The starting design was a helical minibinder of 93 residues, and its target was a DUF2442 domain-containing protein from an unclassified Massilia.

Target sequence: MIGIFLKSAKVTSINSYGFWIQCGEEELYLPFVEFPWFEHATVPQICKVRYVSSTRLYWPDLDLDFTLESLRNPVASPNSTFHYDC

Starting design: SNKELIEELLKEIEESLKELEDRIEEIIKKYPKAKERLEKIRKVIRRVMRALEEIADKEEDGDLEELIQLLQVLESMVERYKRWLDQIVEENQ

A model of the two together, with the target as the first chain:
Amino acid sequence: MIGIFLKSAKVTSINSYGFWIQCGEEELYLPFVEFPWFEHATVPQICKVRYVSSTRLYWPDLDLDFTLESLRNPVASPNSTFHYDC
Amino acid sequence: SNKELIEELLKEIEESLKELEDRIEEIIKKYPKAKERLEKIRKVIRRVMRALEEIADKEEDGDLEELIQLLQVLESMVERYKRWLDQIVEENQ
Repeated sequence: MIGIFLKSAKVTSINSYGFWIQCGEEELYLPFVEFPWFEHATVPQICKVRYVSSTRLYWPDLDLDFTLESLRNPVASPNSTFHYDC
Repeated sequence: SNKELIEELLKEIEESLKELEDRIEEIIKKYPKAKERLEKIRKVIRRVMRALEEIADKEEDGDLEELIQLLQVLESMVERYKRWLDQIVEENQ
């Protein structure tokens, strides 16, 4: 019952330039200019997100996997398991 | 006005991104071992600069308040990248 992954990830709003995501108690803004994989995604695709570990989020309909560190600093994080094409 | 604030933020961010790009080139020359990491940052910087040029050219798109929020987030991004460059230099001296 008490699981390792009690955290939740929820997209809280989407606007013309990006979207807000709540990761536990932290809220992050992900601008499309830094995360182009979401730029042409649909609202259902962006909103369907879950933890796959305590430090990693996954968007199954987009097949995108990001560490929380890569969401905060997508280029400068040396521990990212996802390398986006820029 | 919101338009004046947007123009000021765009100018400041673009200037800061160009300075970061120049600084990256200087660091790569001095510390070639950091080239792979720095090229990743440079690619993001160039993509952001191109996107900002498109925003500036159109001016008529979107909610101006949302654009101001984006530009303020990008100011924070610039400050993070400056600190990352400082750390890379310190690691290599």

The binder sat on the target through its second and third helices. From helix 2, I41 and V44 rested on target V75, while R47 reached target V33 and P36. Along helix 3, E66, L67 and L70 gathered around target Y17, V73 met target Y29, M77 and Y81 met target E34, R80 bonded to target R72 and N73, and W84 lay against target A76.

All structures and outcomes here were computed, and none was measured. Each design was compared with the template, meaning the best design up to that point.

## Design 1: L70->K

Binder L70, in helix 3, packed against target Y17. With lysine there, the design came out far behind in the prediction. No reliable pose emerged, possibly because a charged side chain was costly in a partly buried spot beside an aromatic ring.

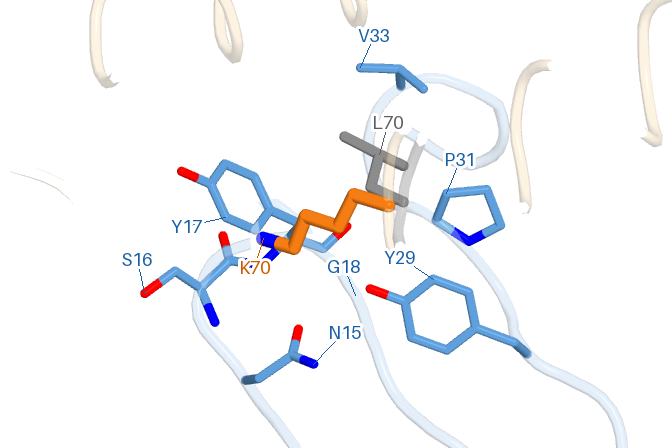
L70->K overlaid on the template's pose near target Y17, Y29 and P31, with the old side chain gray, the new one orange and target residues blue. Only one of the repeated predictions is pictured each time, with dashes for its possible hydrogen bonds; the discussion ignores those that don't recur across predictions.

## Design 2: R80->Y

In helix 3, R80 hydrogen-bonded to target N73 and the backbone of target R72. Tyrosine made a much poorer predicted binder, with no dependable placement. A rigid, neutral ring probably could not reproduce the bonds of arginine's flexible, charged tip.

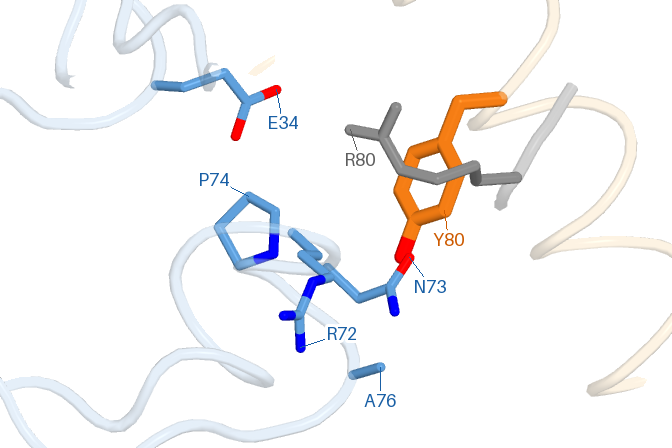
R80->Y beside target E34, R72 and N73.

## Design 3: A51->V

The small A51 of helix 2 only grazed target V33. Valine came out ahead in the prediction, and this design became the template. V51 packed against both V33 and Y17 of the target, suggesting that its extra methyl groups filled spare room between them.

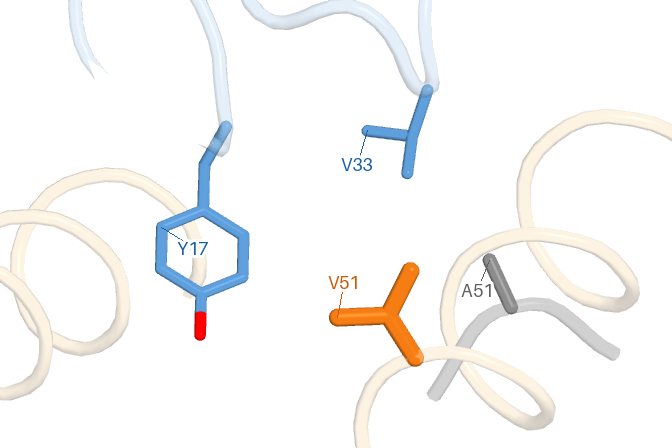
A51->V with target Y17 and V33.

## Design 4: R47->L

From helix 2, R47 lay against target V33 and P36 and hydrogen-bonded to the V33 backbone. The leucine design fell far behind in the prediction and had no trustworthy pose. Leucine can offer nonpolar contact but no side-chain hydrogen bond, which may have been the decisive loss.

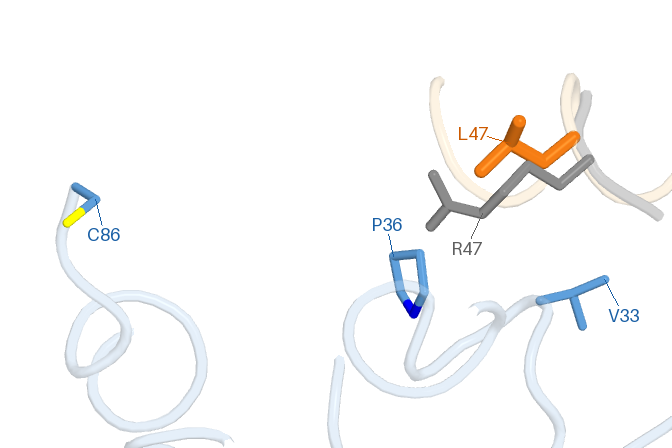
R47->L near target V33, P36 and C86.

## Design 5: R47->Y

The same arginine, with its hold on target V33 and P36, was next exchanged for tyrosine. This was a poorer predicted binder, though by less than the leucine design. Its pose was also uncertain. Together, the two results suggested that the site favored arginine's particular reach and bonding geometry.

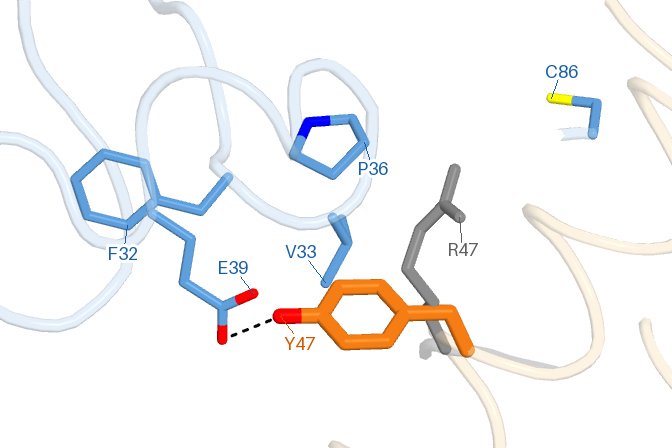
R47->Y near target F32, V33 and P36.

## Design 6: I41->L

I41 in helix 2 rested on target V75. Its isomer leucine gave a better predicted binder and was carried forward. L41 itself only brushed V75, but binder V44 now packed against that residue. Moving the side-chain branch may have let the neighbor settle, and leucine also tends to suit helices better.

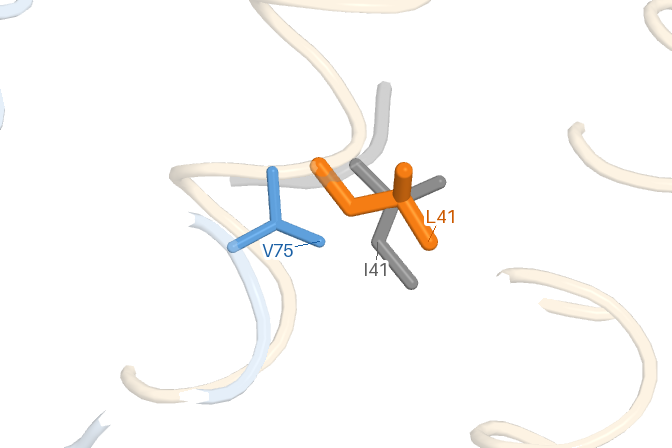
I41->L beside target V75.

## Design 7: R37->Q

R37, in helix 2, made only glancing contact with target V75. Glutamine came out behind in the prediction. It skimmed target A76 and P78, while binder V44 lost V75. That loss may have outweighed a new bond from binder E66 to target N15 and new packing of binder M77 on target V33.

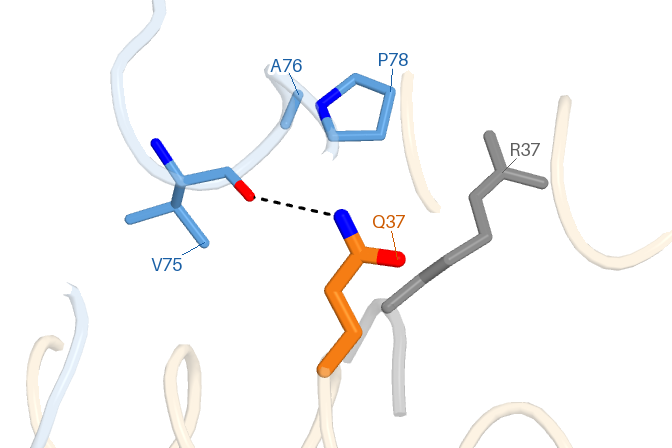
R37->Q with target V75, A76 and P78.

## Design 8: K40->Y + K43->L + R80->L

In helix 2, K40 bonded to the backbone of target S77 and lay against target F82 and Y84, while K43 had no lasting partner. R80 formed a salt bridge with target E34 in this template. The combination was a far poorer predicted binder and could not be placed reliably. Losing the salt bridge was a plausible cause, but the three effects could not be separated.

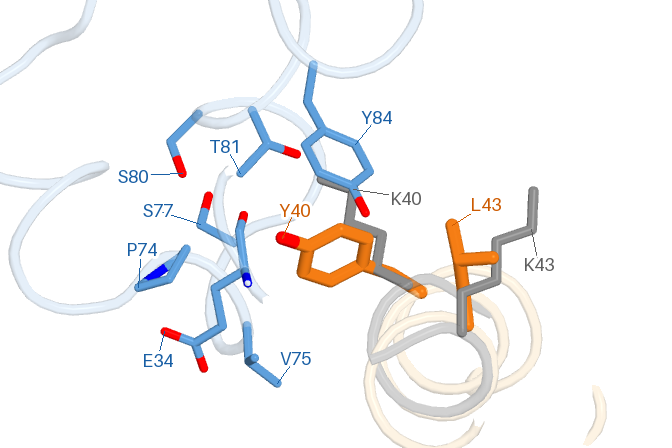
K40->Y + K43->L near target V75, S77 and Y84.

## Design 9: K43->F

Here K43, still without a steady target contact, was changed alone. The prediction put phenylalanine about level with the template, which was kept. F43 found no regular partner either, probably explaining the indifference, although binder R47 gained a bond to the backbone of target F32.

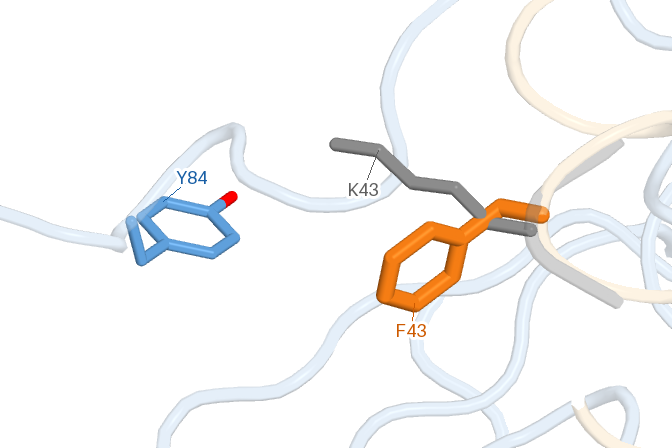
K43->F near target Y84.

## Design 10: L41->F + L67->E + R80->L

L41 lightly touched target V75, while in helix 3 L67 packed against target Y17 and R80 paired with target E34. The design landed far behind in the prediction, without a credible pose. Added bulk, a charge beside Y17 and the missing salt bridge could each have contributed.

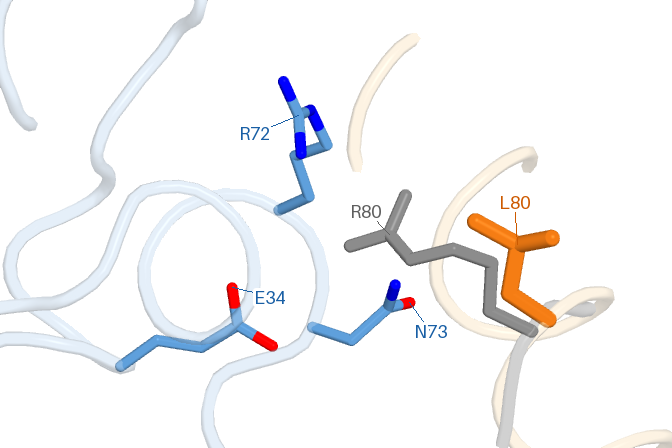
R80->L overlaid on the template's pose, with target E34, R72 and N73.

## Design 11: E66->D

E66 of helix 3 was just within reach of target N15. Shortening it to aspartate left predicted binding about the same, and the template stayed. D66 packed against target N15 and Y17, but binder V51 lost Y17, so gain and loss may have cancelled.

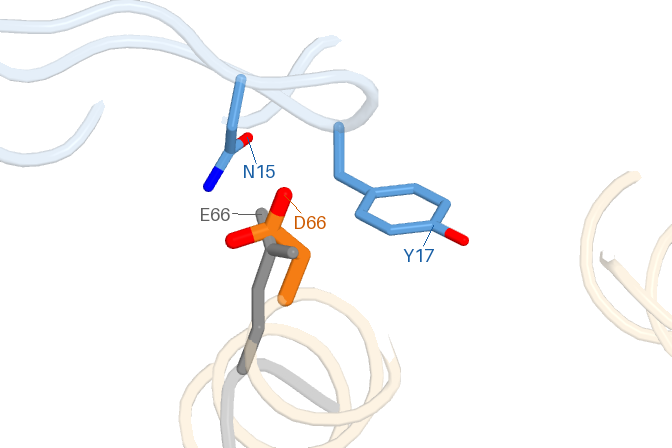
E66->D beside target N15 and Y17.

## Design 12: L41->M + M77->R + Y81->N

L41 grazed target V75. In helix 3, M77 lay on target P31 and E34, and Y81 bonded to E34 while touching V75. These changes together made a much poorer predicted binder.

The pose shifted. M41 and N81 both touched V75, and R77 formed a salt bridge with E34 and a bond to the backbone of target R72. However, binder R80 lost its own bridge to E34, the bond from position 81 disappeared, and binder V51 left target Y17. The new arginine may have competed with R80, though no change was isolated.

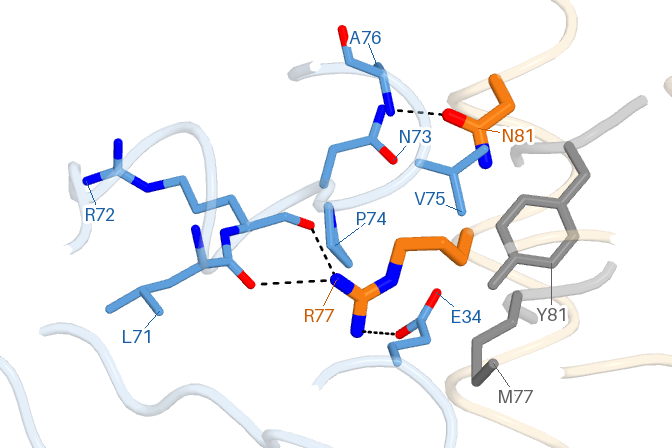
M77->R + Y81->N around target E34, R72, P74 and V75.

## Design 13: V44->L

V44 in helix 2 sat against target E34 and V75. The larger leucine came out well behind in the prediction, by a large margin. L44 touched target V33 and E34 instead, while binder L67 lost target Y17 and binder W84 lost target A76. Losses at both ends of the interface suggested that extra central bulk pried the surfaces apart.

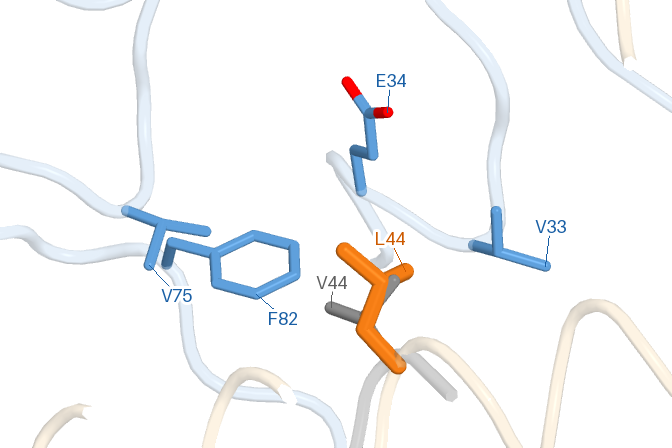
V44->L among target V33, E34 and V75.

## Design 14: L70->F

L70, still packed against target Y17, was this time made aromatic. The result was a better predicted binder and became the template. F70 kept the Y17 contact, and binder E66 gained one as binder V51 lost its own. A broad nonpolar ring probably matched the tyrosine well, consistent with lysine's poor showing here.

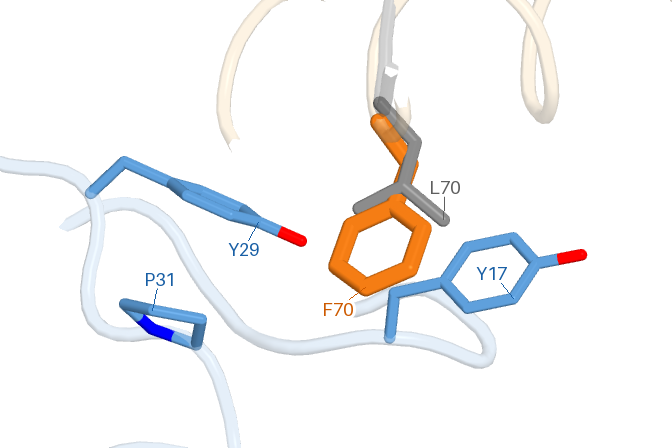
L70->F with target Y17, Y29 and P31.

## Design 15: K43->E

In the new template, K43 formed a salt bridge with target D85. Reversing its charge made no real difference to the prediction, and the change was not kept. E43 had no stable partner, so the bridge had apparently been worth little, as is common for exposed ion pairs.

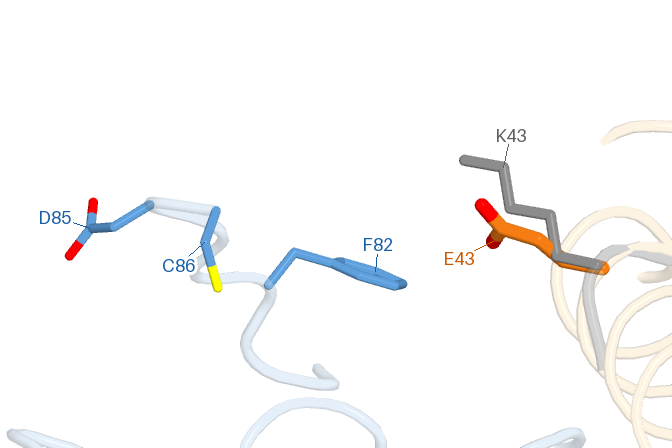
K43->E near target F82, D85 and C86.

## Design 16: Y81->F

Y81 hydrogen-bonded to target E34 and packed against target V75. Removing its hydroxyl put the design behind in the prediction. F81 still touched V75, but the bond was gone, binder V44 lost E34, and binder M77 lost target P31. The hydroxyl therefore seemed to steady the surrounding packing too.

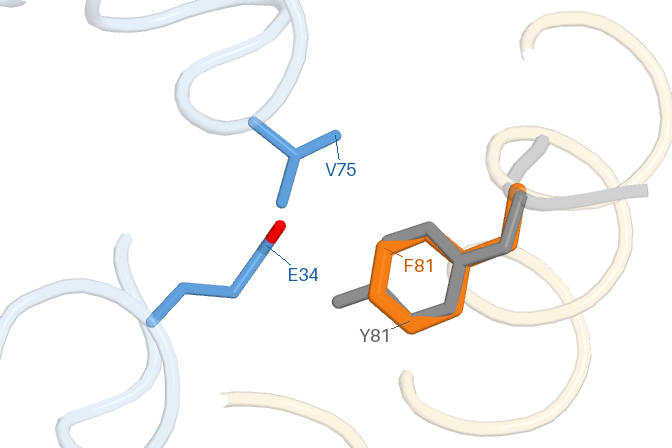
Y81->F with target E34 and V75.

## Design 17: K40->F + L67->M + W84->F

K40 bonded to the backbone of target S77, L67 lay against target Y17, and W84 in helix 3 covered target V75 and A76. This design came out ahead in the prediction, and all three changes were kept.

F40 packed against target W37, P74 and V75, F84 retained tryptophan's partners, and M67 only brushed Y17. Elsewhere, binder V51 and I55 gained Y17 and binder E66 bonded to target S16, while binder V44 lost V75. The nonpolar contacts of F40 offered a tempting explanation, but credit belonged to the set, especially as the similar Y40 had appeared in a losing combination.

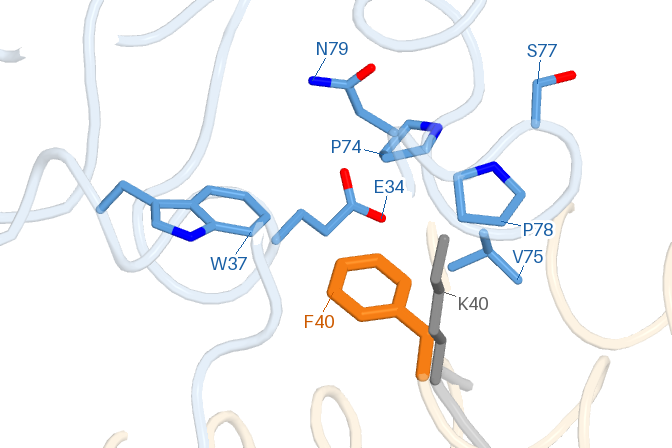
K40->F near target W37, P74, V75 and S77.

## What the predictions favored

Design 17 was the best overall and a far better predicted binder than the start, with a confidently modelled interface. It carried K40->F + I41->L + A51->V + L67->M + L70->F + W84->F.

Final design: SNKELIEELLKEIEESLKELEDRIEEIIKKYPKAKERLEFLRKVIRRVMRVLEEIADKEEDGDLEEMIQFLQVLESMVERYKRFLDQIVEENQ

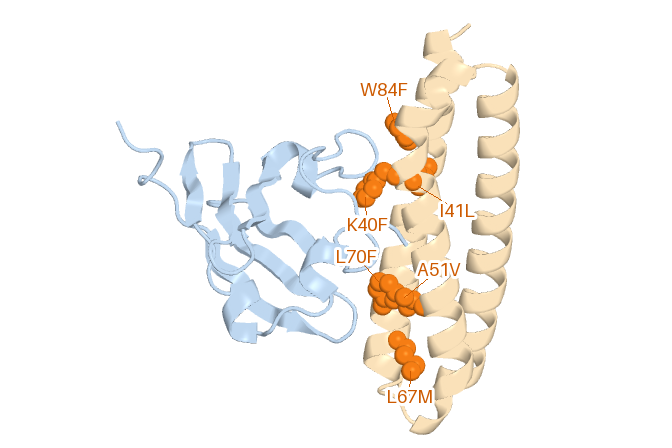
The whole final complex, with the target pale blue, the binder pale orange and side chains that differ from the start as orange spheres.

The predictions favored nonpolar cover over two target patches. Around target Y17, that meant valine at binder position 51 and phenylalanine at 70, accompanied by I55. Around target V75, it meant leucine at 41, with phenylalanines at 40 and 84 supported only as part of a combination. Between the patches, binder V44 did better than a bulkier leucine, while V48, V73 and M77 packed on target V33, Y29 and P31, respectively.

They also favored specific polar anchors on the binder: R47 for the backbone of target V33, and R80 and the hydroxyl of Y81 for target E34. Position 43 tolerated very different side chains, and 66 accepted either acid. The changes to avoid were lysine at 70, extra bulk at 44, glutamine for R37, and replacements that stripped the anchors at 47, 80 or 81 of their charge or hydrogen bonds.